# Nanobody substitutions against a Bacillota toxin

Target toxin: MPTTEEIEKYLELVRLFIVEDKVDFIKGSDEKYTLGKLGISITDAFEMVKDLDVKNYYRGPSPDHRYPSQQVWEFGIPEIFEDEIPPHRDLYVKLTFRNTRGDLLMMSFHKARDLITYPYK

Starting nanobody: QVQLVESGGGLVQPGGSLRLSCAASRSLFSSIVAGWYRQAPGKERESVASHLTDDILLYADSVKGRFTISRDNAKNTVYLQMNSLKPEDTAVYYCTTWDLKRSKWSWGQGTQVTVSS

The site combines a helical face of the toxin, including Y10, L13, L16 and F17, with strand residues W73 and F97 and nearby loops. All structures and outcomes here are computed predictions, untested by experiment.

Numbering is sequential along each chain, and residues are the nanobody's unless assigned to the toxin. Each design modifies the incumbent, the best so far, and replaces it only by scoring above it.

## S31V and L100Y

How does greater bulk in CDR1 and CDR3 fare? The design scores below the incumbent. S31 only grazes toxin N99, while L100 rests against toxin F97 and N99. The variant cannot be placed reliably, so its contacts offer no explanation.

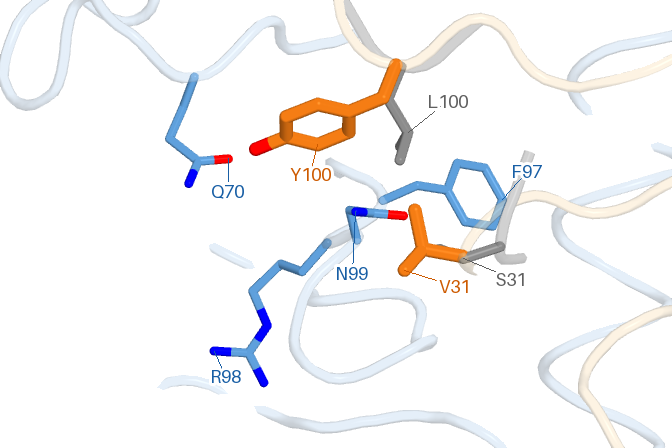
S31V and L100Y, overlaid on the earlier pose near toxin F97 and N99, with old side chains gray, new ones orange and toxin residues blue. Throughout, dashed lines are the polar contacts of just the one model drawn; some don't hold up in repeat predictions, and the text doesn't count them.

## I32V and S103H

What comes of trimming CDR1 and adding a ring to CDR3? The score falls far below the incumbent's, with an uncertain pose. I32 meets toxin F17 and F97, while S103 sits against toxin P61 and Q71 and hydrogen-bonds to toxin W73. Valine may underfill its space, or histidine overfill its own.

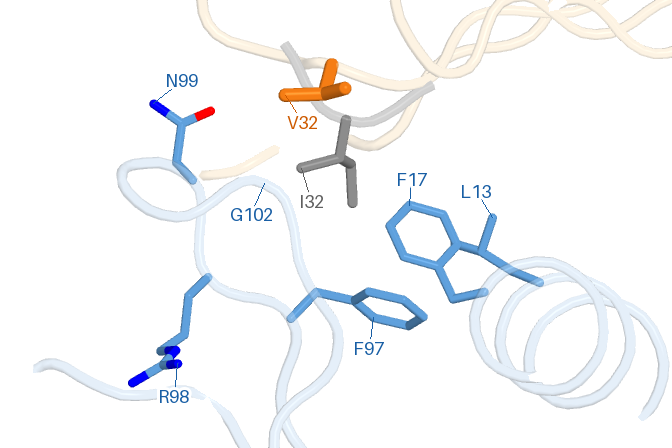
I32V, overlaid on the earlier pose near toxin F17 and F97.

## I56S and S103R

What about serine in CDR2 and arginine in CDR3? This pair scores far below the incumbent and has no dependable placement. Serine shortens I56, which touches toxin E20 and K22, while arginine may be too long for the niche S103 occupies.

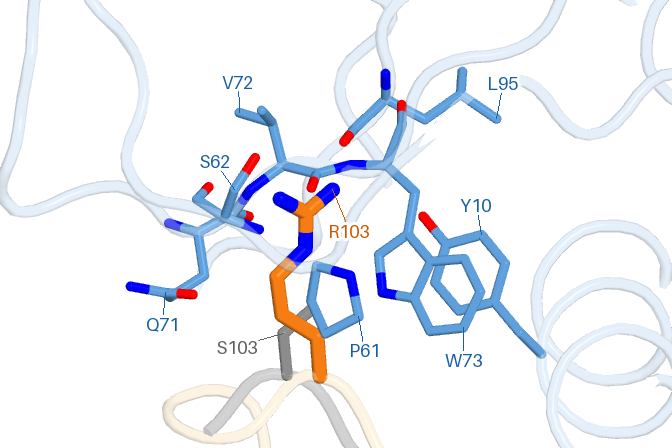
S103R, overlaid on the earlier pose near toxin P61, Q71 and W73.

## L58Y and L100Y

Can tyrosines replace leucines in CDR2 and CDR3? The result is far below the incumbent, and the pose is unresolved. L58 lies against toxin L16 and E20. Both designs containing L100Y lose, hinting that a ring fits poorly beside toxin F97, though neither isolates it.

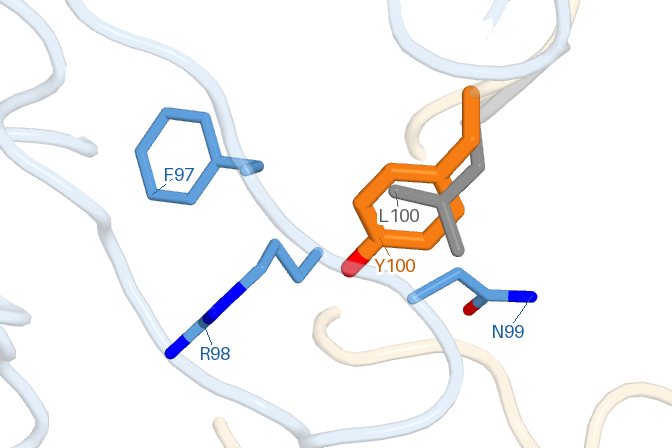
L100Y beside toxin F97, R98 and N99.

## T53S and K101R

How do conservative substitutions in CDR2 and CDR3 fare? They score far below the incumbent, without a trustworthy pose. T53 touches toxin G102 and hydrogen-bonds to its backbone, while K101 only brushes toxin Q71. The hydroxyl and positive charge both survive, leaving the drop unexplained.

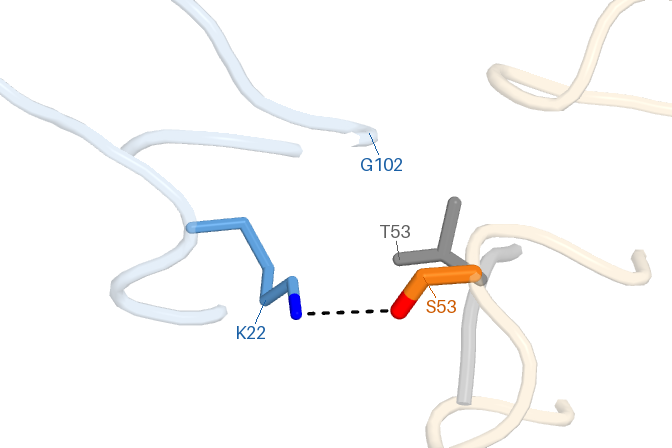
T53S beside toxin K22 and G102.

## V33Y and K104R

What do tyrosine in CDR1 and arginine in CDR3 bring? The design scores above the incumbent, and both substitutions carry forward. V33 contacts toxin L13, whereas Y33 also reaches toxin L16. R104 meets toxin P61, where lysine has no lasting contact. Either gain in coverage could help.

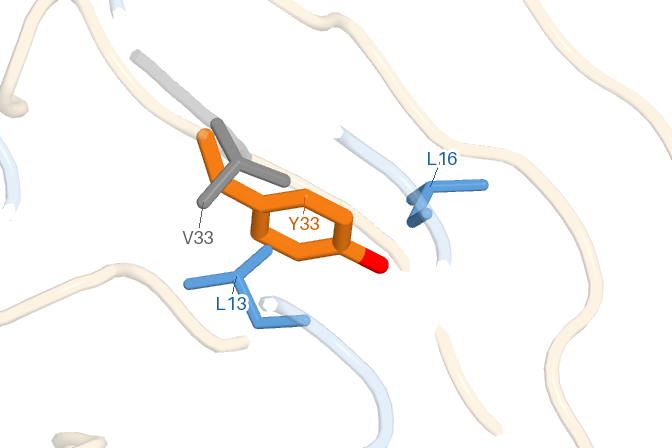
V33Y beside toxin L13 and L16.

## D55G and L100I

What follows from glycine in CDR2 and isoleucine in CDR3? The pair scores above the incumbent and replaces it. Neither D55 nor G55 holds a toxin contact. L100 by now touches only toxin N99, but I100 also meets toxin F97, suggesting its branching fits better. R104 also gains a salt bridge to toxin E6, so credit is unclear.

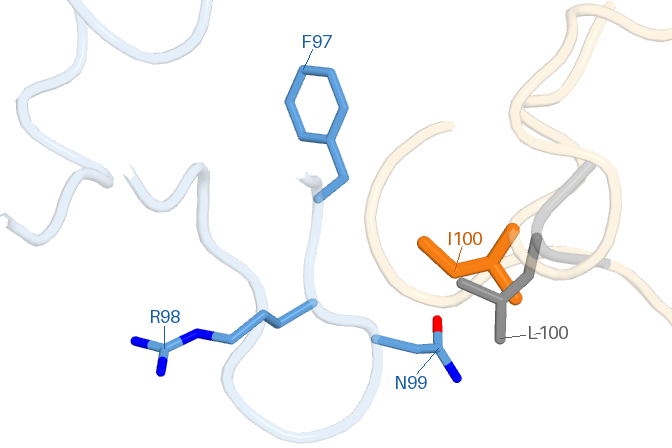
L100I beside toxin F97, R98 and N99.

## L52Y, I56K and W105F

How do two CDR2 substitutions combine with a smaller CDR3 ring? They score far below the incumbent. Y52 trades leucine's contact with toxin F17 for toxin L13 and L16. K56 leaves toxin K22 and forms a salt bridge with toxin E20. F105 loses tryptophan's hydrogen bond to the toxin K9 backbone but adds toxin Y10. New contacts, even charged ones, do not guarantee improvement.

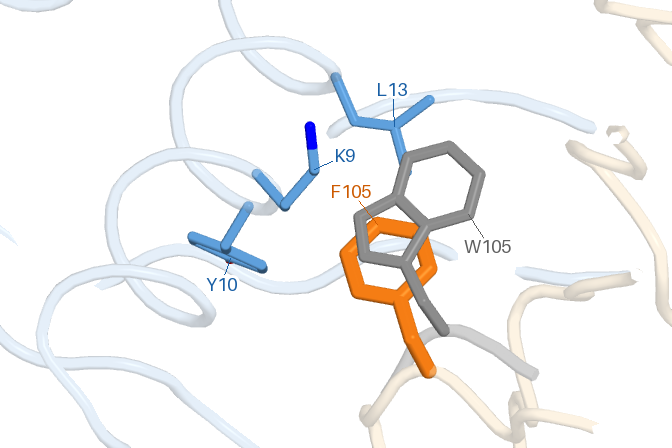
W105F beside toxin K9, Y10 and L13.

## S30V and I56F

What does more hydrophobicity in CDR1 and CDR2 do? The score lands far below the incumbent's. V30, like serine, skims toxin N99, and F56 adds toxin E20 to isoleucine's contact with toxin K22. A nonpolar ring may suit these charged neighbors poorly, but the contacts do not settle it.

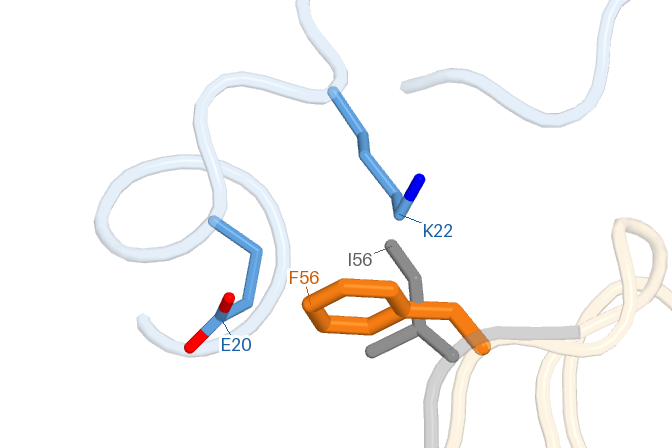
I56F beside toxin E20 and K22.

## W98F and W105F

Can phenylalanine replace these CDR3 tryptophans? The design scores far below the incumbent and cannot be positioned with confidence. W98 spans toxin Y10, L13 and F97, and W105 lies along toxin K9 and L13. Shrinking both may leave this hydrophobic patch underfilled.

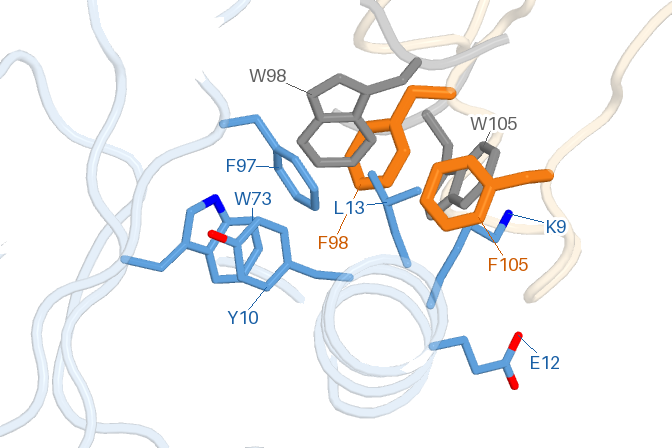
W98F and W105F near toxin K9, Y10, L13 and F97.

## S30N, L52Y and R102T

How does one substitution in each CDR fare? Far below the incumbent is where this design scores, its pose uncertain. S30 and R102 only graze toxin N99 and P61, respectively. Suspicion falls on replacing L52, which covers toxin F17, although nothing isolates it.

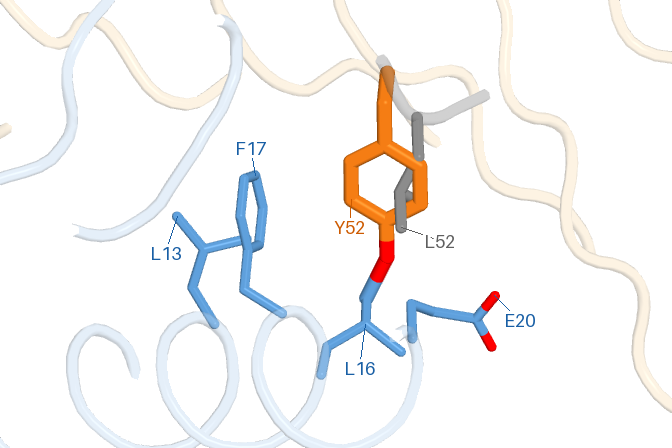
L52Y near toxin L13, L16, F17 and E20.

## Y33K, S103D and R104G

What happens when charges change in CDR1 and CDR3? The design scores far below the incumbent, with no reliable placement. Lysine puts charge where Y33 covers toxin L13 and L16. Aspartate may disturb the hydrogen bonds from S103 to toxin W73, and glycine cannot keep the salt bridge to toxin E6.

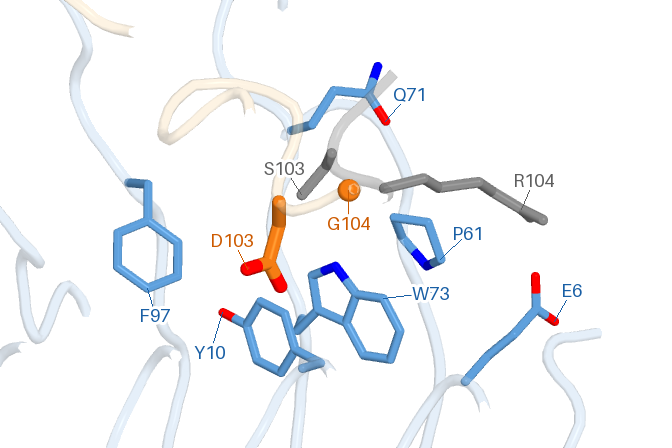
S103D and R104G, overlaid on the earlier pose near toxin E6, P61 and W73.

## Y33W and S103K

How do larger residues at these CDR1 and CDR3 positions fare? They score far below the incumbent, leaving the pose in doubt. Tryptophan may crowd toxin L13 and L16. Histidine, arginine, aspartate and lysine at 103 all appear in losing designs, suggesting a small, neutral residue belongs beside toxin W73.

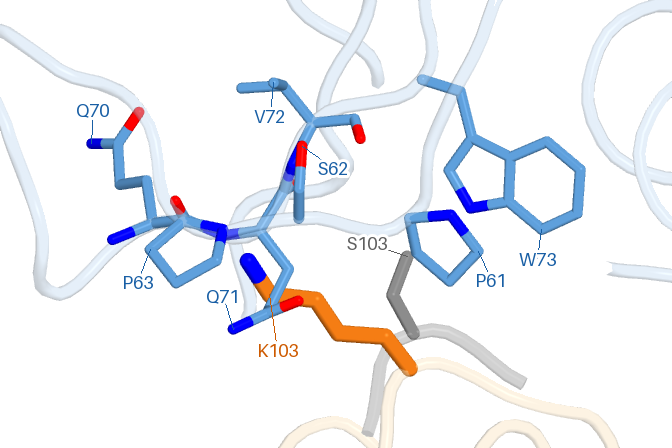
S103K, overlaid on the earlier pose near toxin P61, Q71 and W73.

## Y33F, T53S and W105F

What comes of trimming a side chain in each CDR? The trio scores above the incumbent and carries forward. F33 keeps toxin L13 but releases toxin L16. S53 only brushes toxin G102, whereas T53 lies against toxin F17, K22 and G102. F105 again trades a hydrogen bond for contact with toxin Y10, keeping toxin K9 and L13.

Phenylalanines plausibly suit this nonpolar surface. T53S and W105F both appear in earlier losses, so their value may depend on accompanying substitutions.

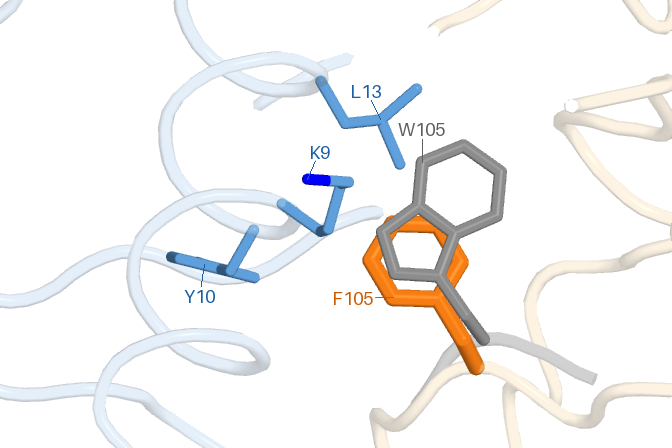
W105F beside toxin K9, Y10 and L13.

## S30N and F33Y

What about two more polar residues in CDR1? The score drops far below the incumbent's, and placement is unreliable. S30 now hydrogen-bonds through its backbone to toxin N99, which asparagine could also do. Restoring a hydroxyl near toxin L13 may be costly here, although Y33 serves in earlier incumbents.

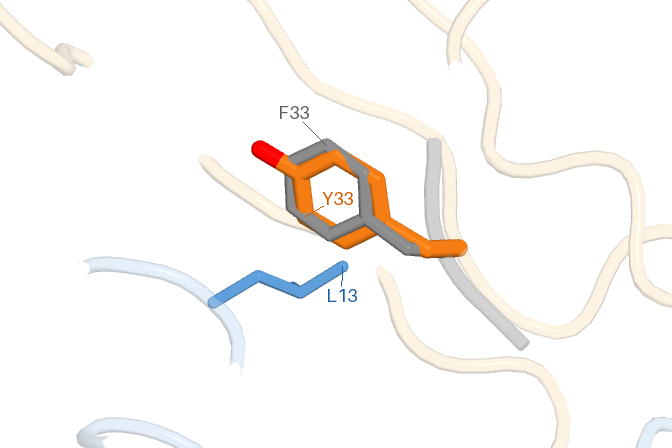
F33Y, overlaid on the earlier pose beside toxin L13.

## D54S, W98F and R102T

How do smaller residues in CDR2 and CDR3 fare? They score far below the incumbent, with no credible pose. Serine removes the charge that pairs D54 with toxin K22, and phenylalanine shrinks the ring spanning toxin Y10, L13 and F97. R102 makes only glancing contacts.

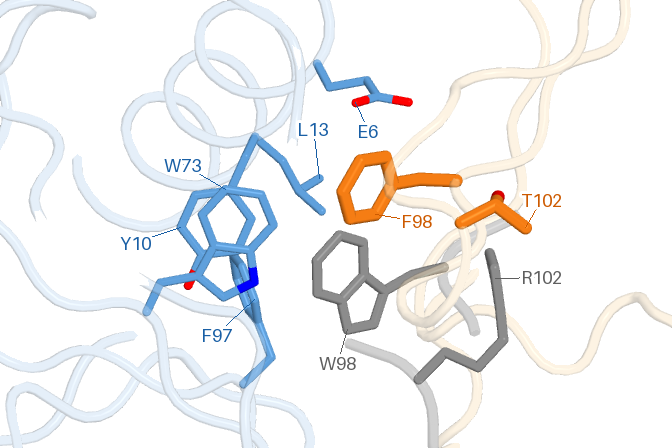
W98F and R102T, with toxin Y10, L13, W73 and F97.

## D54S and R102T

What do these two do with W98 retained? The design scores below the incumbent, though less severely. S54 loses the salt bridge to toxin K22, a likely cost, while T102, like arginine, skims toxin P61 and Q71. L52 shifts from toxin K22 to L16, I56 gains toxin E20, and W98 gains toxin W73. Only W98F separates this design from the previous one, implicating it in that larger drop.

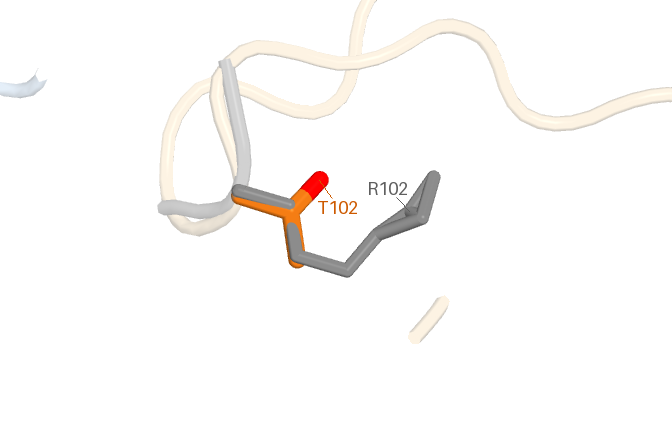
R102T, with no toxin residue close enough to draw.

## F33Y, I56K and W98F

How does this combination across the CDRs fare? It scores far below the incumbent and lacks a dependable pose. I56 now only brushes toxin E20 and K22, while F33 and W98 both meet toxin L13. Disturbing that shared patch may explain the loss.

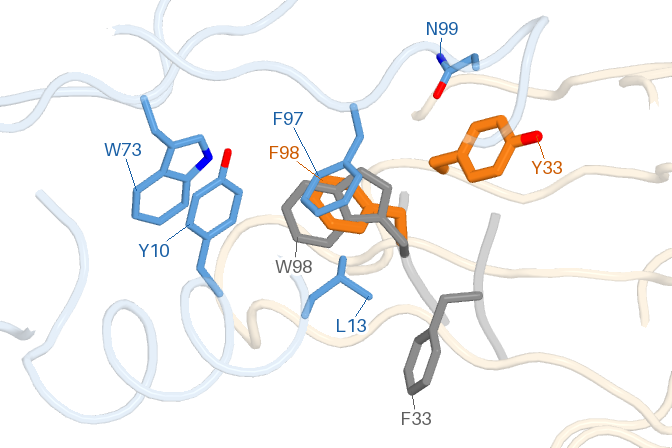
W98F and F33Y near toxin Y10, L13 and F97.

## S30N and S31I

What do neighboring CDR1 substitutions do? The design scores about level with the incumbent, which stays. N30 keeps the backbone hydrogen bond to toxin N99, and I31, like serine, only grazes that residue. This tolerance points toward F33Y as the problem in its earlier pairing with S30N.

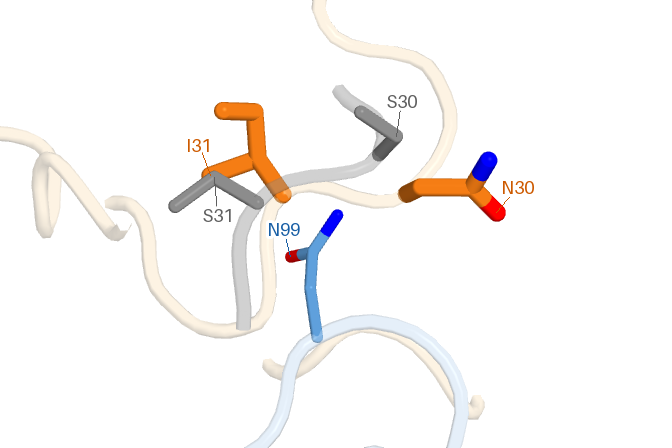
S30N and S31I beside toxin N99.

## The resulting nanobody

The best design carries V33F, T53S, D55G, L100I, K104R and W105F. It scores far above the start and has a confidently predicted interface.

Final nanobody: QVQLVESGGGLVQPGGSLRLSCAASRSLFSSIFAGWYRQAPGKERESVASHLSDGILLYADSVKGRFTISRDNAKNTVYLQMNSLKPEDTAVYYCTTWDIKRSRFSWGQGTQVTVSS

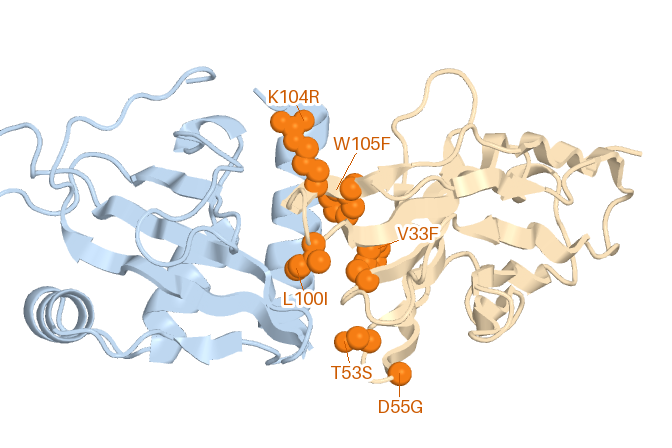
The final complex, with the toxin pale blue, the nanobody pale orange and side chains that differ from the start as orange spheres.

## What this target wants

The predictions favor a hydrophobic center: W98, F33 and F105 around toxin L13, with branched aliphatic residues at 32, 52, 58 and 100 covering toxin L16, F17 and F97. Around it, they favor small, polar S103 beside toxin W73, acidic D54 opposite toxin K22 and basic R104 opposite toxin E6. Framework Y37 hydrogen-bonds to toxin E12, and the backbones of 30 and 32 bond to toxin N99.

They disfavor shrinking W98. More tentatively, since the substitutions come in groups, they disfavor bulk or charge at 103, tyrosine at 52, 58 or 100, replacing I56 or F33, and losing either salt bridge.